Tuning a nanobody against a DUF433 protein

A tryptophan wedged between acidic residues marks one edge of this site on a DUF433 domain-containing protein from Halobacteria. The binder is a nanobody of 118 residues. Every structure and binding change here is computed by a model, not measured.

Target: MSNTVEIVETPDVLHGQPRIEGTRLGVFMLGEMIRRGEWTAEEVIDEWDELTREHVEAVLEYYDGHPEEMEDHRRERNALLQEIDEREGNADRKQQDRSASNA

Starting nanobody: QVQLVEYGGGSVQAGGYLRLSCVASGSTDSIIPMGWYRQAPGKERELVASITQKGRTKYADSVKGRFTISRDNAKNTVYLQMNSLKPEDTAVYYCAAKDIDLFGIRYWGQGTQVTVSS

Backbone model:
Amino acid sequence: MSNTVEIVETPDVLHGQPRIEGTRLGVFMLGEMIRRGEWTAEEVIDEWDELTREHVEAVLEYYDGHPEEMEDHRRERNALLQEIDEREGNADRKQQDRSASNA
Amino acid sequence: QVQLVEYGGGSVQAGGYLRLSCVASGSTDSIIPMGWYRQAPGKERELVASITQKGRTKYADSVKGRFTISRDNAKNTVYLQMNSLKPEDTAVYYCAAKDIDLFGIRYWGQGTQVTVSS
Repeated sequence: MSNTVEIVETPDVLHGQPRIEGTRLGVFMLGEMIRRGEWTAEEVIDEWDELTREHVEAVLEYYDGHPEEMEDHRRERNALLQEIDEREGNADRKQQDRSASNA
Repeated sequence: QVQLVEYGGGSVQAGGYLRLSCVASGSTDSIIPMGWYRQAPGKERELVASITQKGRTKYADSVKGRFTISRDNAKNTVYLQMNSLKPEDTAVYYCAAKDIDLFGIRYWGQGTQVTVSS
């Protein structure tokens, strides 16, 4: 018998981002892969050792139910990517990440 | 910050083999999974193989049975053994990893050229 899948926020883990309880796998990262990166649930499950279908279902329920929070995280990620590209002088990284998010 | 550096590219005849390695350095505690992608001229970058922290693998259909991905977690290194190489495998090969602590930002190496002659 396994525990129910829960989405939790803990300040010390992922800076308080929503995540699957017992993992460091965040709702925003996984949700972006499936909803905006065109990944199937099966492909995402194959990407990490800890994931089950039930985990993905819980992630998507939270992601879809909190669109403003997800948009805030998206802005934060994009600002970080821009800062990294400017520091390294690599404009191509920004476009490549969009292709990788398509994955 | 994390840096990925690829090694082992080169030119070989069809039917030959190469072994690529990718060394991750810097703050590597949160970068998983790792994988290899390739990009031929005029084509989009595509997944070749990936490997999880515990060693579970997946491969593109076009390389199954010919390529083997492996990792050495102590050295933060991922390898790609490429056997039975074909001219169609000619591409720049990139190592990639995601940083799960930073919203899943994907890091790429600079790439290593693999050229397979007929």

Numbering runs sequentially along each chain, without an antibody scheme. Mutations are always in the nanobody, and each variant is compared with the template, the best design so far. At the start, CDR2 faces the target's acidic D46, E47 and D49, around that tryptophan, W48. CDR3 stretches from W48 across M29 and F28 to the helix carrying L80 and L81.

1. Problem: In CDR3, K98 rests against target M33 and W48, and D101 forms a salt bridge with target R24. Is K98Y/D101W worth pursuing for binding? Solution: No, it is predicted to bind worse, and the template stays. The model cannot place this variant reliably, so there are no new contacts to read. Trading two charges for bulky rings may cost both the salt bridge and the fit.

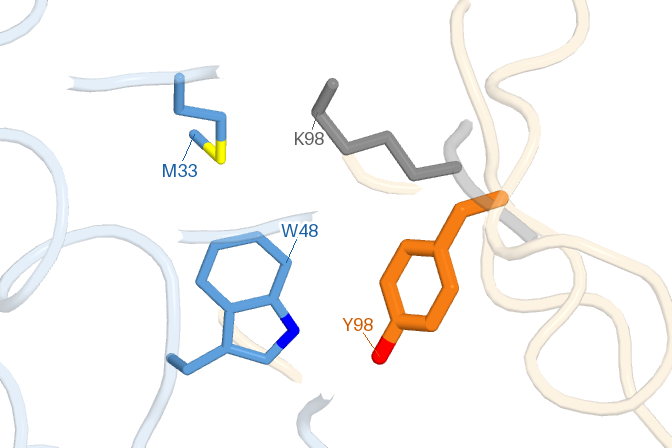
K98Y laid onto the earlier pose near target M33 and W48, with the old side chain gray, the new one orange and target residues blue. Dashes in these pictures mark polar contacts in a single prediction; the description keeps to bonds found in a majority of the models.

2. Problem: P33 in CDR1 touches target E47 and W48, and L102 in CDR3 touches target L80. Is P33G/L102M predicted to be better, worse or a tie? Solution: A tie, so the template stays. M102 still meets L80, while G33 has no lasting contact. The nanobody shifts, losing hydrogen bonds to target D49 as its I32 reaches target M29 and W48. Methionine seems a passable substitute for leucine, both being flexible and greasy.

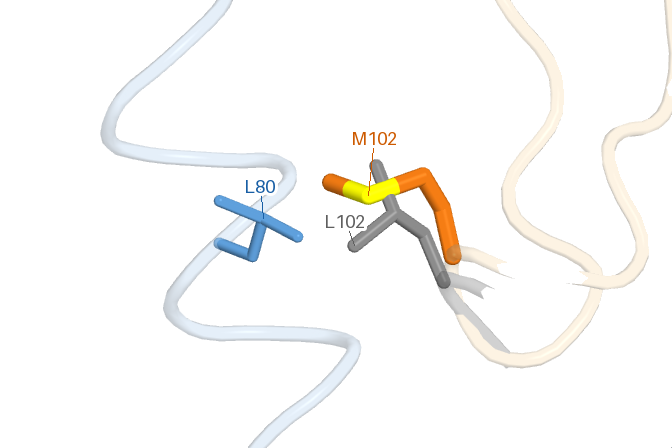
L102M beside target L80.

3. Problem: In CDR3, I105 leans on target L80 and L81, and R106 only grazes target W39 and A100. Does the model class I105A/R106K as affinity-enhancing, affinity-reducing or neutral? Solution: Strongly affinity-enhancing in the prediction, and it becomes the template. A105 keeps L81, K106 forms a salt bridge with target E38, and the nanobody resettles with its I32 against target M29, W39 and E47. A smaller side chain at the helix and a new charge pair could both contribute.

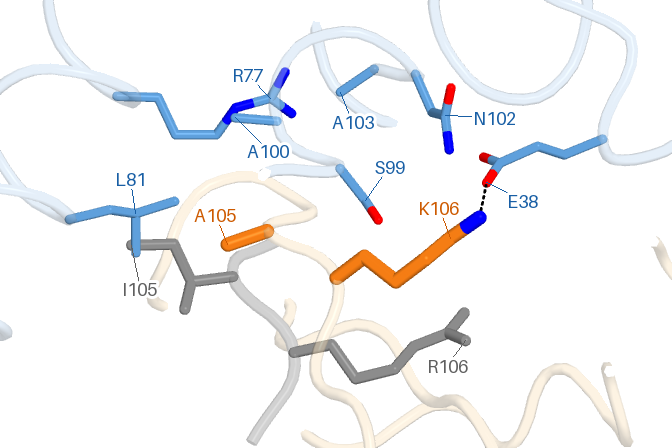
I105A/R106K with target E38, R77 and L81.

4. Problem: K98 now touches target M33 and pairs with target E38, while I100 in CDR3 lies on target R24 and M29. Would I regret ordering K98Q/I100F? Solution: Probably, as predicted binding gets far worse. The template stays. The pose moves, Q98 merely brushes target W39, and F100 keeps only M29. The salt bridge at 98 goes without a firm replacement, which may hurt in this setting.

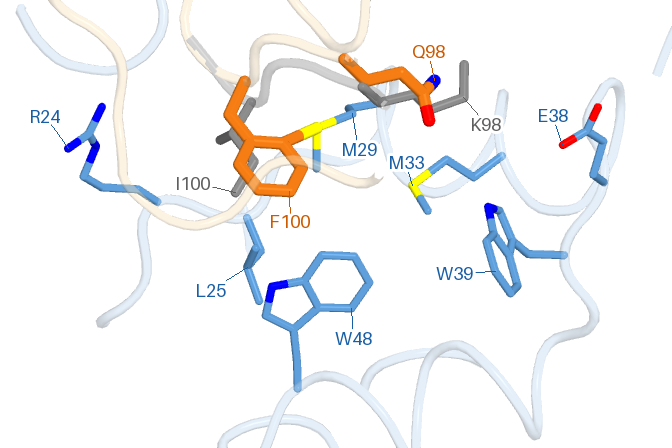
K98Q/I100F among target R24, M29, M33, E38 and W39.

5. Problem: P33 skims target W39 and E47, and K98 holds target M33 and E38. F103 in CDR3 touches target L14, H15, Q17, F28, R77 and L80. Weaker or stronger with P33A/K98Q/F103Y? Solution: Stronger, the model predicts, and all three mutations enter the template. A33 hardly touches the target, Y103 sits on Q17, F28 and R77, and Q98 now hydrogen-bonds to W39. In the shifted pose, nanobody Y37 and T52 hydrogen-bond to target E38 and E47. K98Q also appeared in variant 4, so its value seems to depend on its companions.

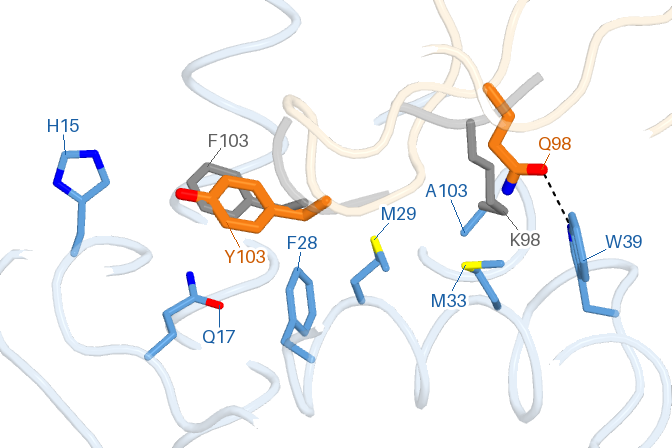
K98Q/F103Y with target Q17, F28, M33 and W39.

6. Problem: Y103 sits on target Q17, F28 and R77, G104 grazes target M29, and A105 touches target L81. Is predicted binding better after Y103F/G104S/A105L, or not? Solution: Not. It is much worse, and the template stays. F103 keeps F28 and R77, S104 meets target M33, and L105 reaches R77 and L81. But the pose shifts and nanobody L102 leaves target L80 and L81. Extra bulk at 104 and 105 may lever the loop out of place.

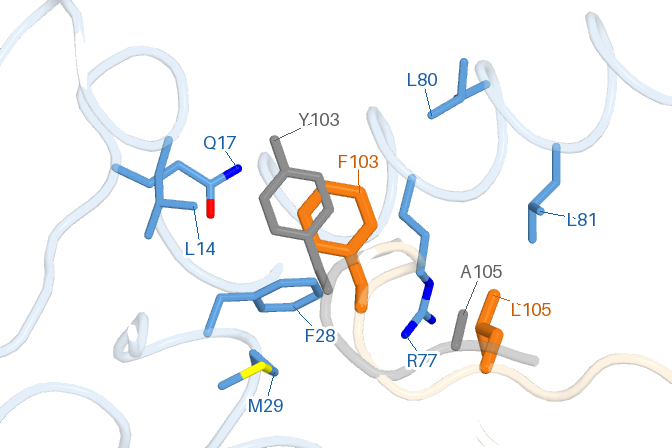
Y103F/A105L near target F28, R77, L80 and L81.

7. Problem: Again Y103 lies against target Q17, F28 and R77, with G104 just reaching target M29. Is Y103S/G104I worth pursuing? Solution: No, it is expected to bind far worse, so the template stays. S103 makes only glancing contacts, I104 lands on target R36 and G37, and nanobody R56 loses its salt bridge with target D46 as the pose moves. Serine cannot cover a ring's footprint, and the loop may also need glycine's flexibility.

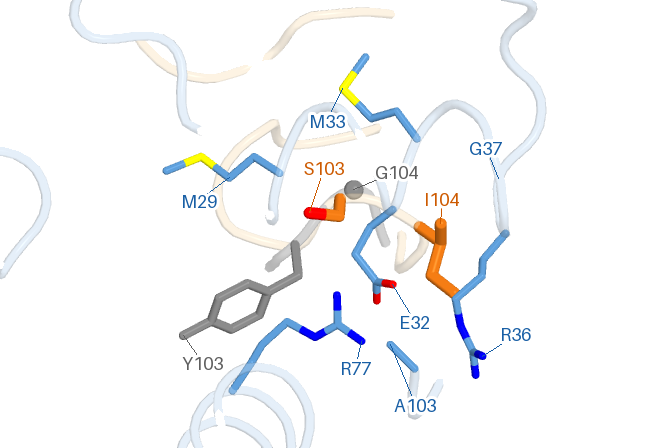
Y103S/G104I, with the old binder laid onto the new pose, near target M29, R36, G37 and R77.

8. Problem: T52 in CDR2 touches target W39 and hydrogen-bonds to target E47, while I100 touches only target M29. How does the model tag T52S/I100F: better, worse or tie? Solution: Better, and both mutations join the template. S52 keeps the E47 bond, and F100 spreads over target R24, L25 and M29. Nanobody Y103 and A105 also gain contacts with target R77. The broad ring plausibly covers this patch more fully, though variant 4 shows that I100F does not bring a gain in every combination.

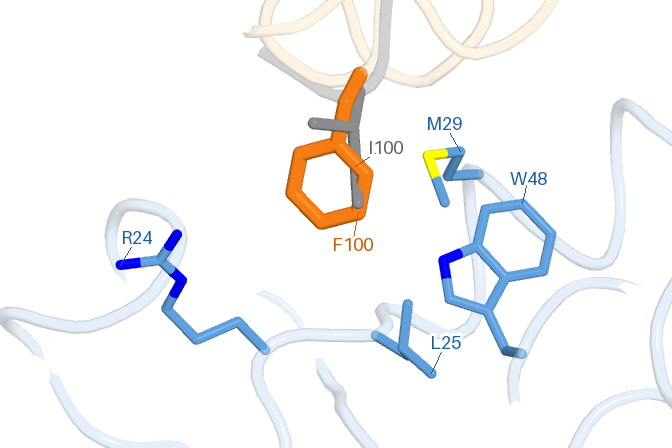
I100F against target R24, L25 and M29.

9. Problem: L102 packs against target L80 and L81, and A105 against target R77 and L81. Is L102G/A105I predicted to be affinity-enhancing, affinity-reducing or neutral? Solution: Affinity-reducing, so the template stays. I105 keeps the same partners, but G102 has no side chain to offer the leucines. The pose moves, and nanobody Q98 loses its bond to target W39. Losing a hydrophobic anchor is one likely cause.

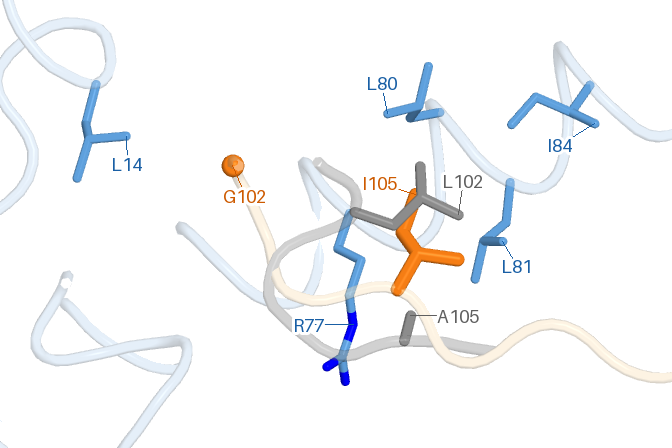
L102G/A105I near target R77, L80 and L81.

10. Problem: I32 in CDR1 touches target W48, and L102 touches target L80 and L81. Y103 lies on target Q17 and F28 and hydrogen-bonds to target H15 and R77. Would I regret ordering I32T/L102H/Y103F? Solution: Probably, since modelled binding falls sharply. The template stays. T32 keeps W48, but H102 leaves the leucines, F103 moves to target E32 and M33, and nanobody Y37 loses target E38. Polar histidine may suit the leucine patch poorly, letting the loop drift.

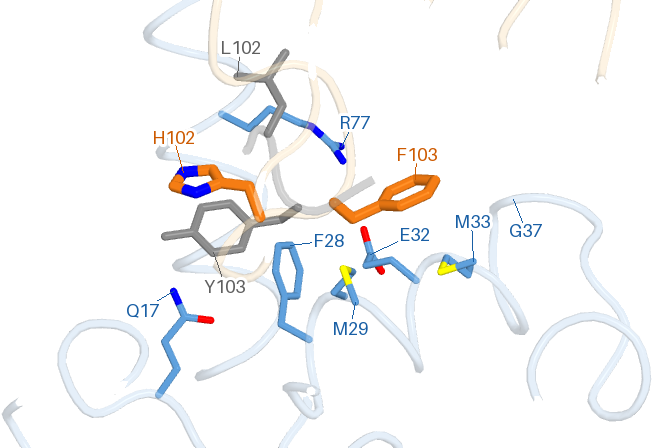
L102H/Y103F with target F28, M29, E32 and M33.

11. Problem: R56 in CDR2 touches target E43 and pairs with target E47. Y103 holds target H15, Q17, F28 and R77, and Y107 in CDR3 brushes target I84 and E88. Weaker or stronger with R56F/Y103F/Y107F? Solution: Neither, by prediction, and the template stays. F56 meets target D46, and F107 meets target L81. F103 loses the H15 bond but keeps Q17, F28 and its backbone bond to R77. The ring may matter more than its hydroxyl, unless gains are masking losses.

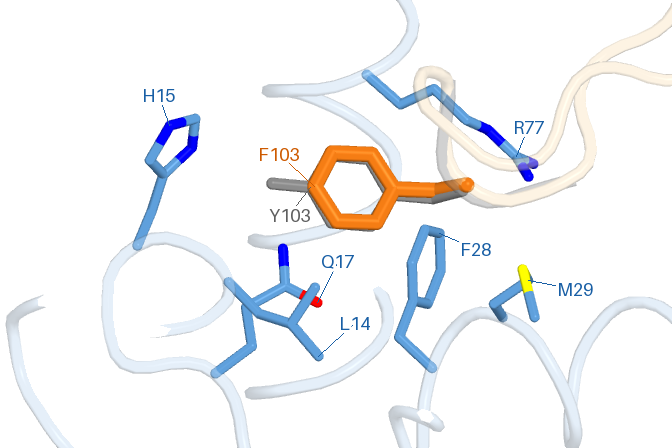
Y103F near target H15, Q17, F28 and R77.

12. Problem: T57 in CDR2 has no stable target contact, and A105 touches target R77 and L81. Is predicted binding better after T57I/A105I, or not? Solution: Not. It is far worse, and the template stays. I57 still has no partner and I105 has the same ones, so the contacts do not explain the drop. Crowding at 105 would fit variants 3, 6 and 9, but T57I cannot be excluded.

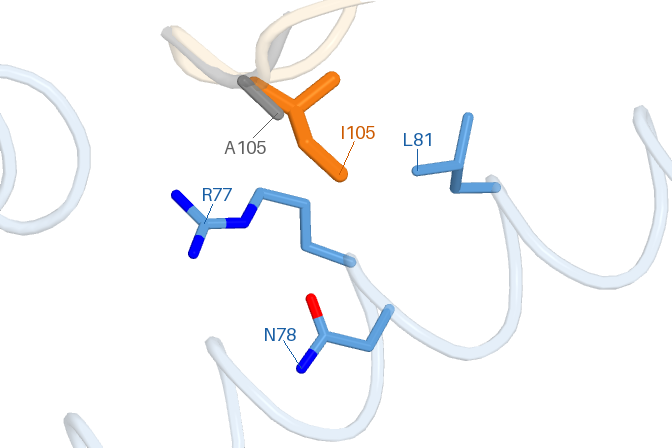
A105I beside target R77 and L81.

13. Problem: S52 hydrogen-bonds to target E47, Y103 holds target H15, Q17, F28 and R77, and K106 pairs with target E38. Is S52H/Y103F/K106H worth pursuing? Solution: Not for binding, which is predicted to be about the same. The template stays. H52 trades E47 for target W39, H106 loses its partner, and F103 sits as in variant 11. The salt bridge at 106 therefore looks dispensable, at least in this combination.

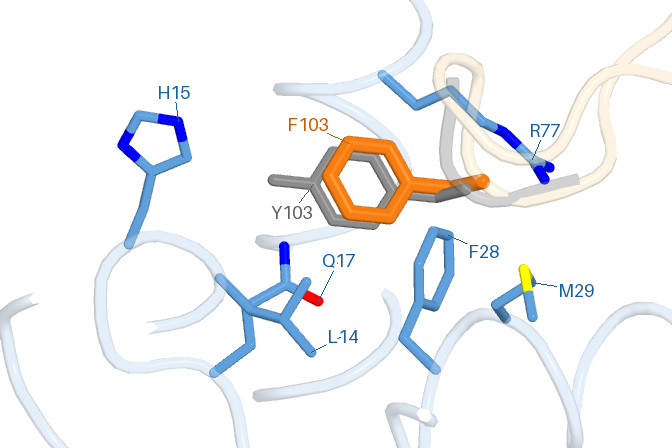
Y103F with target H15, Q17, F28 and R77.

14. Problem: R56 engages target E43 and E47, and L102 covers target L80 and L81. Is the predicted tag for R56T/L102T better, worse or tie? Solution: Worse, by a wide margin, so the template stays. T56 moves to target W39, T102 only skims target R77, and nanobody Y37 and Q98 lose their hydrogen bonds to target E38 and W39. Variant 11 tolerated losing R56, so suspicion falls more on the short, polar threonine at 102.

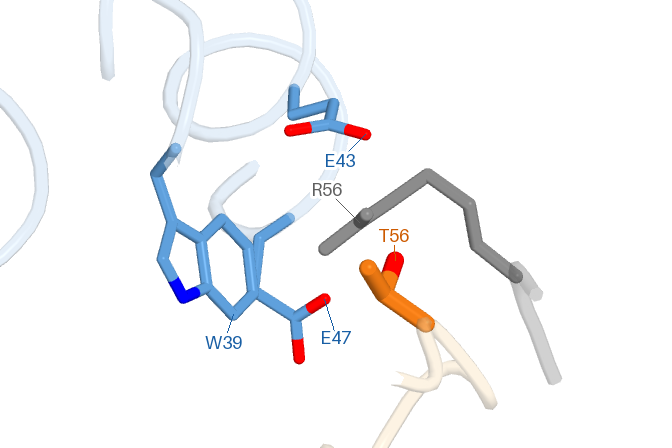
R56T near target W39, E43 and E47.

15. Problem: F100 covers target R24, L25 and M29, and L102 covers target L80 and L81. Does the model class F100I/L102Y as affinity-enhancing, affinity-reducing or neutral? Solution: Strongly affinity-reducing in the prediction, and the template stays. I100 loses M29, Y102 swings over to target F28 and R77, and nanobody K58 loses its salt bridge with target E43. Tyrosine may be competing for the spot that Y103 fills in the template.

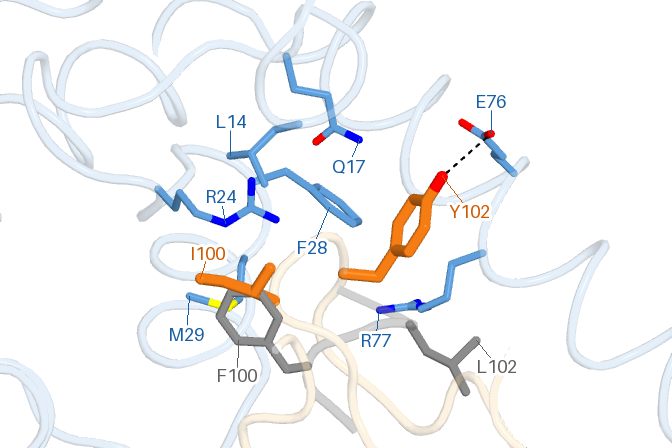
F100I/L102Y with target R24, F28, M29 and R77.

16. Problem: R56 engages target E43 and E47, F100 covers target R24, L25 and M29, and L102 covers target L80 and L81. Would I regret ordering R56K/F100Y/L102Q? Solution: Probably, as computed binding is much worse. The template stays. In a shifted pose K56 pairs with E43, but Y100 keeps only R24 and Q102 scarcely reaches L80. Adding polar groups at two largely greasy patches probably costs more than a salt bridge can repay.

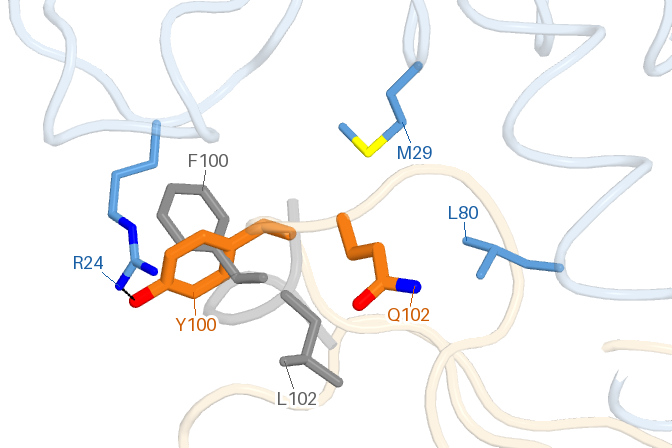
F100Y/L102Q, with the old binder laid onto the new pose, near target R24, M29 and L80.

17. Problem: I32 touches target W48, and Q98 hydrogen-bonds to target W39. Weaker or stronger with I32L/Q98F? Solution: Far weaker, the model predicts, and the template stays. L32 keeps W48, while F98 touches W39 but cannot hydrogen-bond through its side chain. Nanobody K54 and Y103 lose bonds to target D46 and R77. Together with variant 1, this hints that a ring fits poorly at 98.

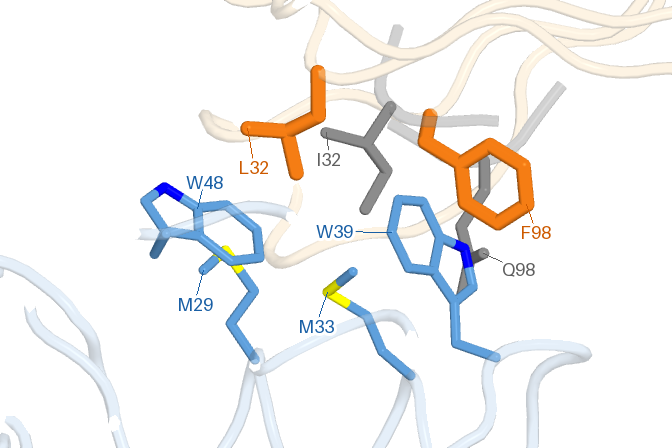
I32L/Q98F among target M29, M33, W39 and W48.

The best design is variant 8, which carries P33A/T52S/K98Q/I100F/F103Y/I105A/R106K. It is predicted to bind far better than the start, with a confidently modelled interface.

Final nanobody: QVQLVEYGGGSVQAGGYLRLSCVASGSTDSIIAMGWYRQAPGKERELVASISQKGRTKYADSVKGRFTISRDNAKNTVYLQMNSLKPEDTAVYYCAAQDFDLYGAKYWGQGTQVTVSS

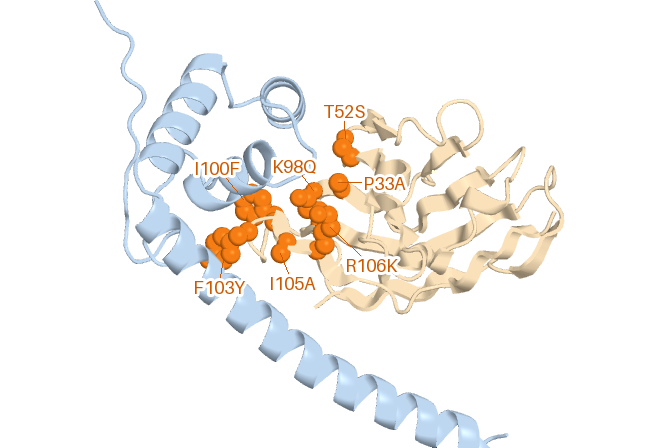
The final complex, with the target pale blue, the nanobody pale orange and side chains that differ from the start as orange spheres.

So what does this target want? Mutations always came in groups, so these preferences are inferences. The predictions favor a hydrophobic CDR3 of the right shape: phenylalanine at 100 over target R24, L25 and M29, leucine at 102 against target L80 and L81, and tyrosine or phenylalanine at 103 on target Q17 and F28. They favor keeping the next two positions small, with glycine at 104 and alanine at 105.

Toward the acidic side, the best design uses polar partners: Q98 for target W39, Y37 and K106 for target E38, S52 and R56 for target E47, K54 for target D49 and K58 for target E43. Its I32 rests on target W48. Positions 52, 56 and 106 appear to have some latitude. The predictions disfavor glycine or polar residues at 102, losing the ring at 103, bulk at 104 or 105, and aromatic residues at 98.